Engineer: The binder covers a patch of strands and loops on a baseplate protein from a viral metagenome.

Target sequence: MMTRIYVGDVGTRIEVDTGADLTEAENALLKVKVFRQEDKWTTFTAYMDWLAIVQEPPEDGVIGHVVIAGELTEPGEYSINACVNFEDGSFYTGETAKLTVSRLFE

Starting binder: GPNRPPGEEVSPEEVQRVKKEIRRLASRIVDLLASGRGEEPAVRAEARELRRQALEIYQRAQADPDYPARKLANLRTLKDNVEYLADVLLGLVQ

What does that surface offer?

Analyst: Hydrophobic Leu51, Ile53, Val66 and Ile68, with charged Arg13, Glu26, Glu56 and Glu87 nearby. The binder's first and third helices lie across it. All structures and binding effects here are computed, not measured.

Engineer: Binder Val30 packs against target Val66, Ala34 grazes Gly11 and Val66, and Thr77 rests on Asn27. Are Val30→Trp, Ala34→Thr and Thr77→Asn expected to increase affinity?

Analyst: No, a large decrease is expected, with no reliable pose. Tryptophan may crowd the site, but no mutation is isolated.

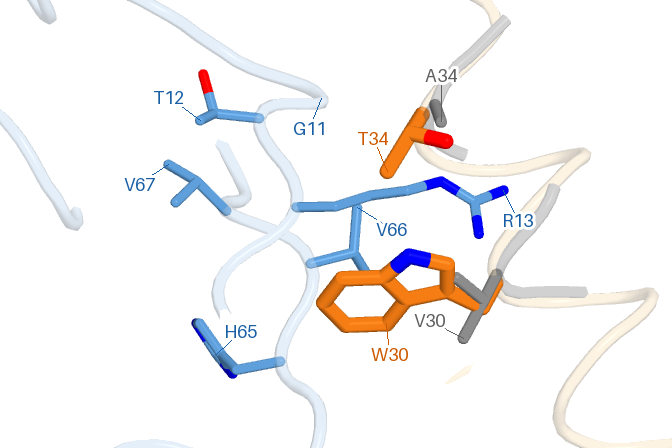
Val30→Trp and Ala34→Thr overlaid on the starting pose near target Arg13 and Val66, with old side chains gray, new ones orange and target residues blue. The close-ups each come from a single predicted structure, whose polar contacts are dashed; the text counts only contacts that most of the models share.

Engineer: Arg23 packs against target Glu56 and Pro58, forming a salt bridge with the glutamate. Should Arg23→His improve the binder?

Analyst: No, expect a decline and an uncertain pose. Histidine probably lacks arginine's reach and dependable charge.

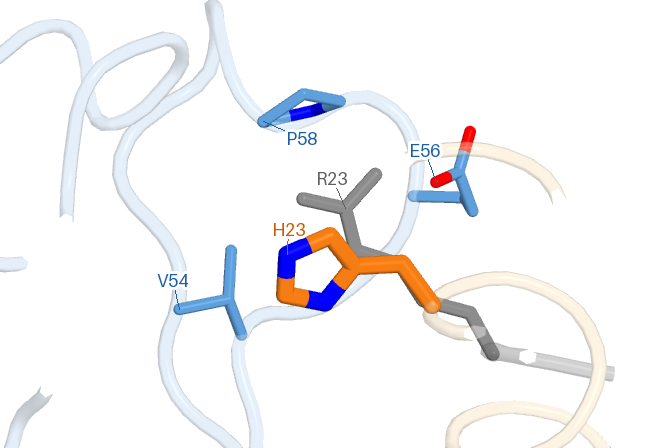
Arg23→His with target Val54, Glu56 and Pro58.

Engineer: Asn74 lies against target Glu26 and hydrogen-bonds to the Ala25 and Glu26 backbone. What verdict on Asn74→Lys?

Analyst: Unfavourable: predicted binding falls sharply, without a settled pose. Despite the acids nearby, lysine is probably too long for those close backbone bonds.

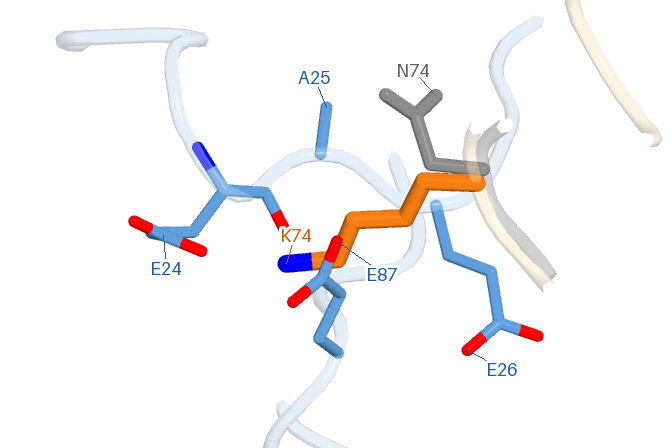
Asn74→Lys overlaid on the starting pose near target Ala25 and Glu26.

Engineer: Tyr84 packs against target Leu51, Ala34 skims Gly11 and Val66, and Thr77 meets Asn27. Is affinity expected to rise with Ala34→Asn, Thr77→Asn and Tyr84→Phe?

Analyst: No, a steep drop is expected, and the placement is unreliable. Both mutants changing Ala34 and Thr77 fare badly, casting suspicion on those positions.

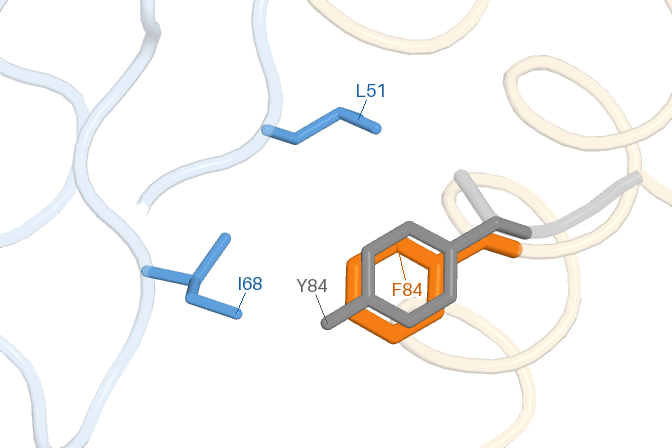
Tyr84→Phe with target Leu51 and Ile68.

Engineer: Asp31 forms a salt bridge with target Arg13. Should we expect improvement from Asp31→Asn?

Analyst: No, expect a decline. Asparagine still hydrogen-bonds to Arg13, so the missing charge is the likely cost.

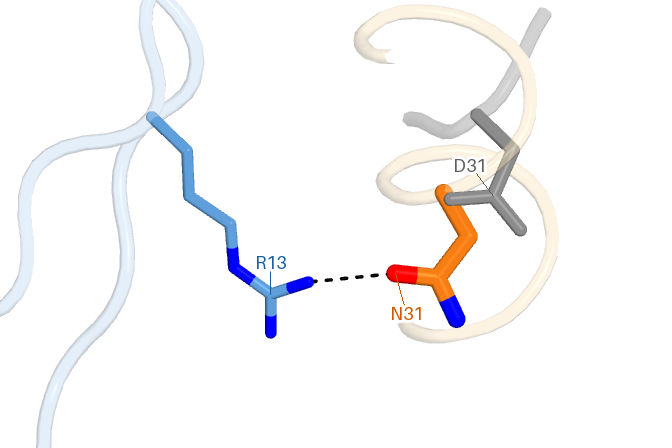
Asp31→Asn with target Arg13.

Engineer: Val88 sits against target Ile68, while Ala63 and Arg70 have no lasting partners. How would you judge Ala63→Glu, Arg70→Glu and Val88→Ala?

Analyst: Very unfavourable in the prediction, with no trustworthy pose. Added acids may repel the target's glutamates, or alanine may leave Ile68 uncovered.

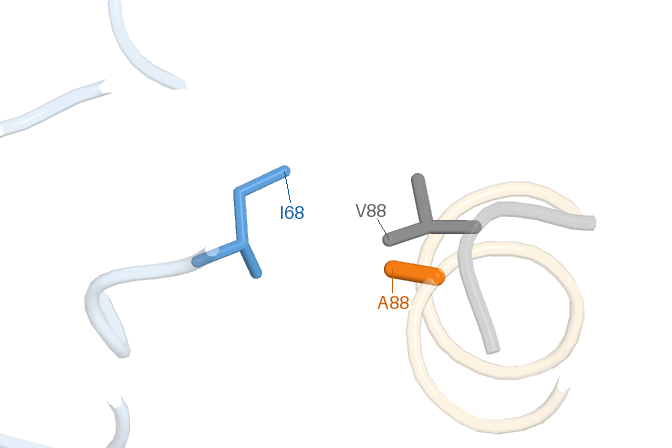
Val88→Ala with target Ile68.

Engineer: Lys19 bonds to target Thr23's backbone, Lys20 brushes Glu56, and Val30 meets Val66. Are Lys19→Thr, Lys20→His and Val30→Trp expected to raise affinity?

Analyst: No, a decrease is expected, and the pose is doubtful. Lost lysine reach or tryptophan's bulk could be responsible.

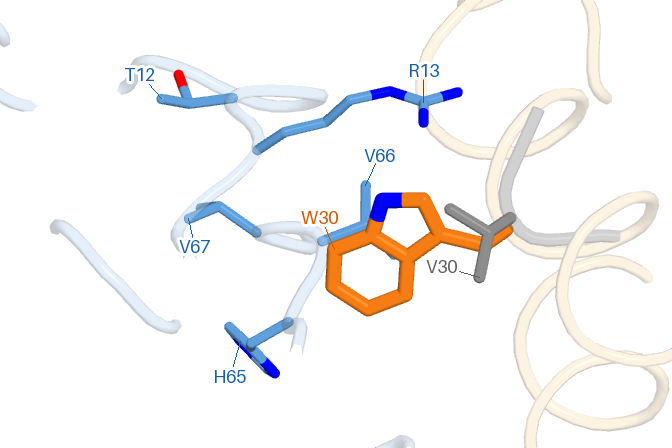
Val30→Trp overlaid on the starting pose near target Arg13 and Val66.

Engineer: Ser27, in the first helix, has no steady target contact. Should Ser27→Val improve things?

Analyst: Yes, improvement is expected, making this the current lead. Valine packs against target Gln55, while binder Ala26 and Val30 gain contact with Ile53. Its nonpolar bulk probably seats the helix more snugly.

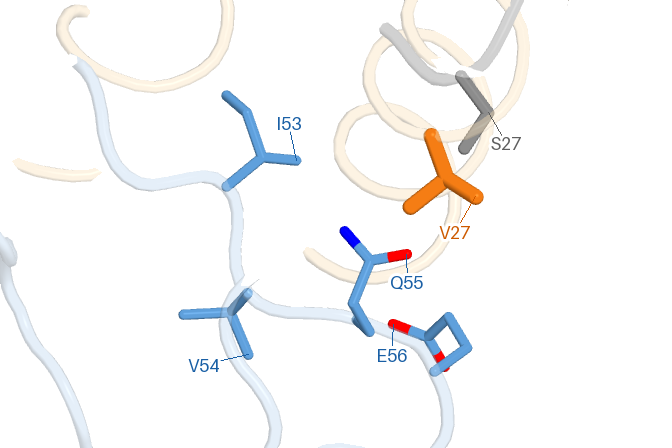
Ser27→Val with target Ile53 and Gln55.

Engineer: In this lead, Lys19 pairs with target Glu87 and Asn81 packs against Ile53. Your verdict on Lys19→Tyr with Asn81→Thr?

Analyst: Unfavourable: predicted binding plunges and no clear pose emerges. Losing the salt bridge may matter, though branched threonine could also fit poorly.

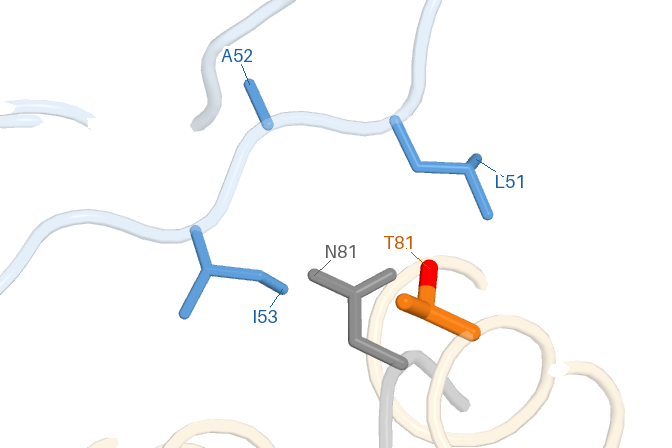
Asn81→Thr with target Leu51 and Ile53.

Engineer: Arg23 now touches target Val54 and pairs with Glu56, Asn81 meets Ile53, and Val88 meets Ile68. Is stronger binding expected from Arg23→Ile, Asn81→Asp and Val88→Ile?

Analyst: No, much weaker binding is expected, with no dependable pose. Given the histidine result, I suspect the loss of arginine.

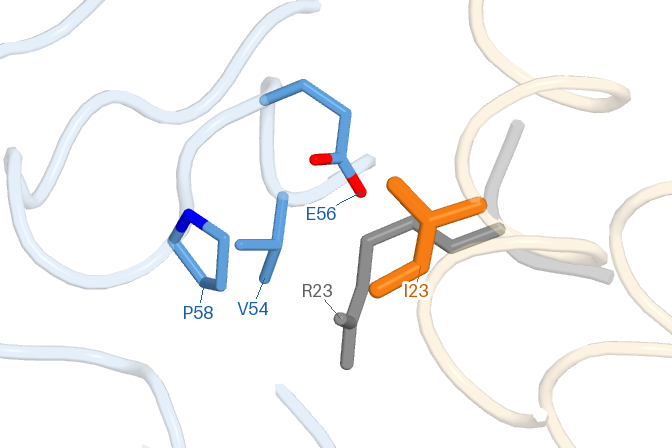
Arg23→Ile with target Val54 and Glu56.

Engineer: Lys71 lies against target Glu87 in a salt bridge. Should we expect Lys71→Glu to help?

Analyst: No, expect a severe decline and an unresolved pose. The reversed charge likely turns attraction into repulsion.

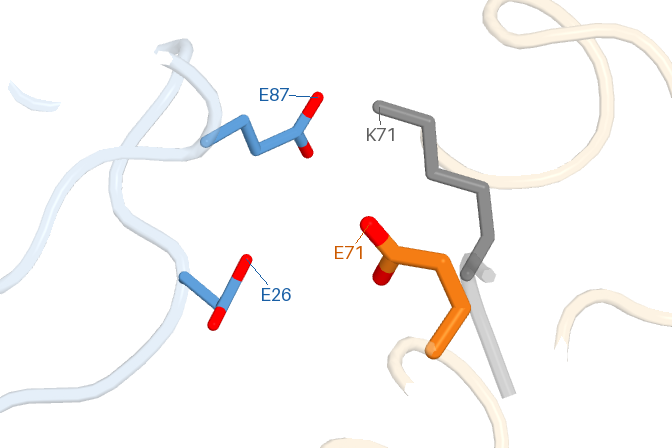
Lys71→Glu with target Glu26 and Glu87.

Engineer: Gln16 lightly touches target Thr23, Glu24 and Glu87, Asp31 pairs with Arg13, and Asn81 meets Ile53. What verdict on Gln16→Tyr, Asp31→Trp and Asn81→Trp?

Analyst: Strongly unfavourable as modelled, with no convincing pose. The Arg13 salt bridge becomes impossible, and the large rings may not fit.

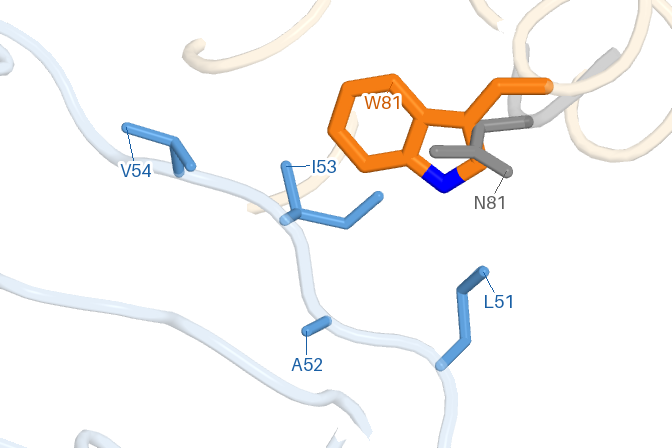
Asn81→Trp overlaid on the lead's pose near target Leu51 and Ile53.

Engineer: Val15 has no regular target partner, and Tyr84 now covers Leu51 and Ile68. Are Val15→Ala and Tyr84→Phe expected to increase affinity?

Analyst: Yes, an increase is expected, and both join the current lead. Ala15 stays out of contact and Phe84 packs against Ile68. Binder Gln16 and Lys19 gain bonds to the target's Thr23 and Ala25 backbone, and Arg70 pairs with Glu26, although Asn74 loses a backbone bond. Dropping the hydroxyl may suit this hydrophobic patch, but the mutations share the credit.

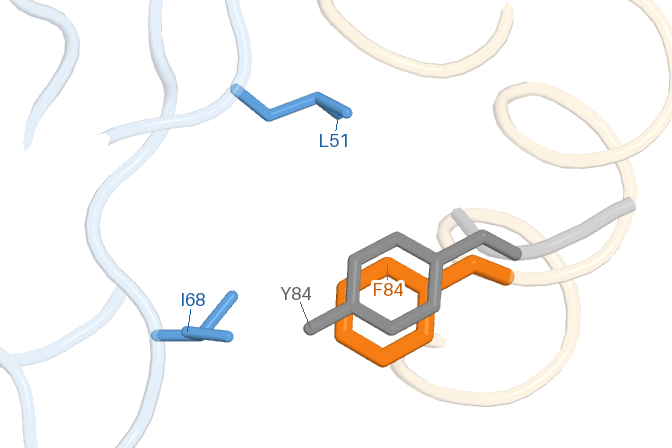
Tyr84→Phe with target Leu51 and Ile68.

Engineer: Ile29 and Leu78 make no consistent target contact, while Asn81 touches Leu51 and Ile53. Should Ile29→Gln, Leu78→Ile and Asn81→Asp improve the binder?

Analyst: Yes, expect improvement; this becomes the current lead. Asp81 keeps Ile53, and the other two still lack partners. Binder Arg23 gains bonds to the target's Leu22 and Thr23 backbone, and Ala34 packs against Val66. Meanwhile Gln16 and Asn74 lose hydrogen bonds, and Ala26 leaves Ile53. The helices may resettle, but the contacts don't reveal which mutation helps.

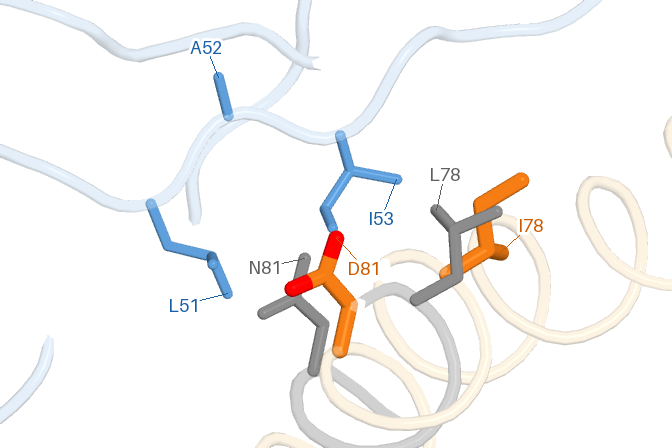
Asn81→Asp and Leu78→Ile with target Leu51 and Ile53.

Engineer: Lys19 now bonds to the target's Thr23 and Ala25 backbone and pairs with Glu87. Phe84 spans Leu51 and Ile68. How do you rate Lys19→Arg with Phe84→Val?

Analyst: Unfavourable: predicted binding falls a long way. Arg19 keeps Ala25 and Glu87 but loses Thr23, and Val84 reaches only Leu51. Binder Arg23 also loses its Leu22 and Thr23 bonds, and Leu85 leaves Ile53. These losses apparently outweigh new contacts with Glu26 and Ile53 elsewhere.

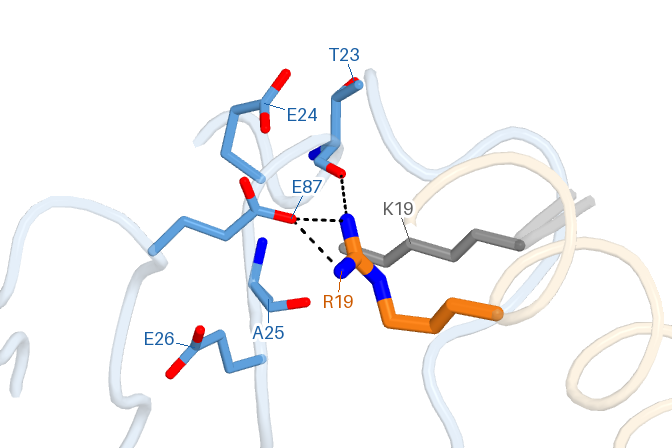
Lys19→Arg with target Thr23, Ala25 and Glu87.

Engineer: Arg23 bonds to the target backbone at Leu22, Thr23 and Ala25 and lies against Val54. Val27 meets Gln55. Is a gain expected from Arg23→Ile with Val27→Leu?

Analyst: No, a large loss is expected, with the pose in doubt. Isoleucine's side chain cannot hydrogen-bond, which may be enough; leucine's effect is unclear.

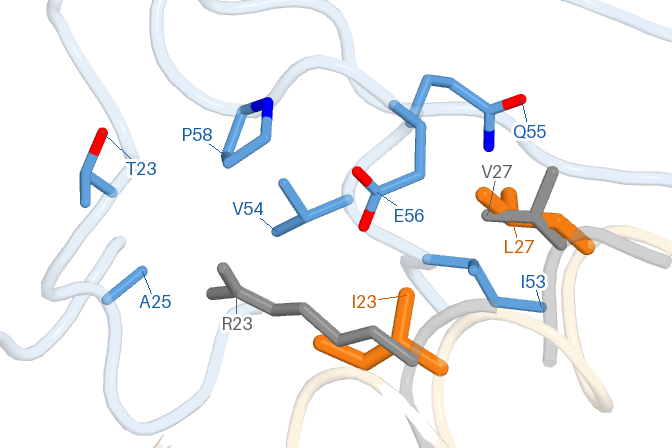
Arg23→Ile and Val27→Leu with target Thr23, Ala25, Val54 and Gln55.

Engineer: Arg23 has those same partners, and terminal Gln94 grazes target Ile68 and Ala69. Should Arg23→Tyr with Gln94→Ile help?

Analyst: No, expect a marked decline and no firm pose. Tyrosine probably cannot reproduce arginine's fan of hydrogen bonds, though Ile94 may contribute.

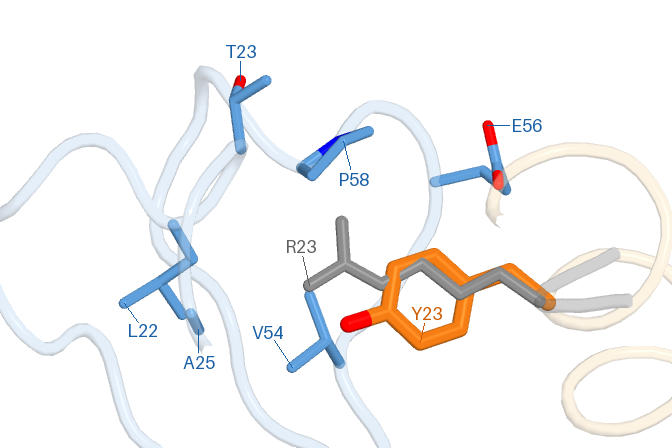
Arg23→Tyr with target Leu22, Thr23 and Ala25.

Engineer: Val88 still rests on target Ile68. What verdict on Val88→Ile alone?

Analyst: Neutral: predicted binding is flat, so the lead keeps valine. Isoleucine makes the same contact, and its extra carbon seems to add little.

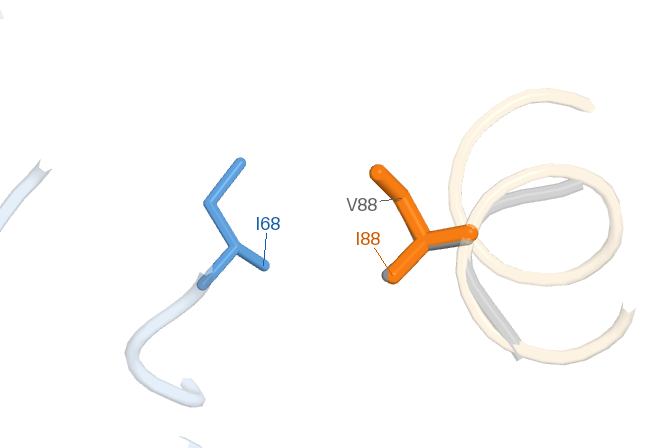
Val88→Ile with target Ile68.

Engineer: Which design comes out best?

Analyst: The one carrying Val15→Ala, Ser27→Val, Ile29→Gln, Leu78→Ile, Asn81→Asp and Tyr84→Phe. It is predicted to bind far better than the start, with a confidently modelled interface.

Its sequence: GPNRPPGEEVSPEEAQRVKKEIRRLAVRQVDLLASGRGEEPAVRAEARELRRQALEIYQRAQADPDYPARKLANLRTIKDDVEFLADVLLGLVQ

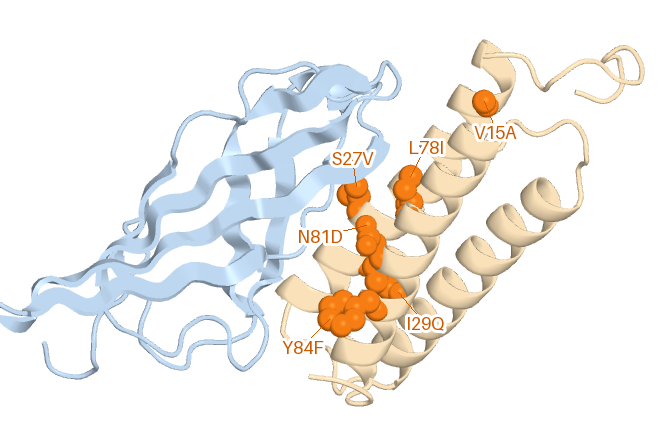
The final complex, with the target pale blue, the binder pale orange and side chains changed from the start as orange spheres.

Engineer: So what does this target want from a binder?

Analyst: The predictions favour nonpolar packing supported by well-placed polar groups. Binder Val27 meets target Gln55, while Val30, Leu33 and Ala34 cover Val66. Phe84, Leu85 and valine or isoleucine at 88 cover Leu51, Ile53 and Ile68, with compact Asp81 against Ile53.

They also favour long, positive Lys19 and Arg23 reaching the target backbone between Leu22 and Ala25, and short Asn74 bonding to Glu26's backbone. Charges should be complementary: binder Lys19 and Lys71 with Glu87, Arg70 with Glu26, and Asp31 with Arg13.

Single mutations argue against replacing Arg23 with histidine, neutralising Asp31, reversing Lys71's charge or lengthening Asn74 to lysine. Tryptophan at 30 or 81 and shrinking 84 or 88 also look risky, though that evidence comes only from combined mutations.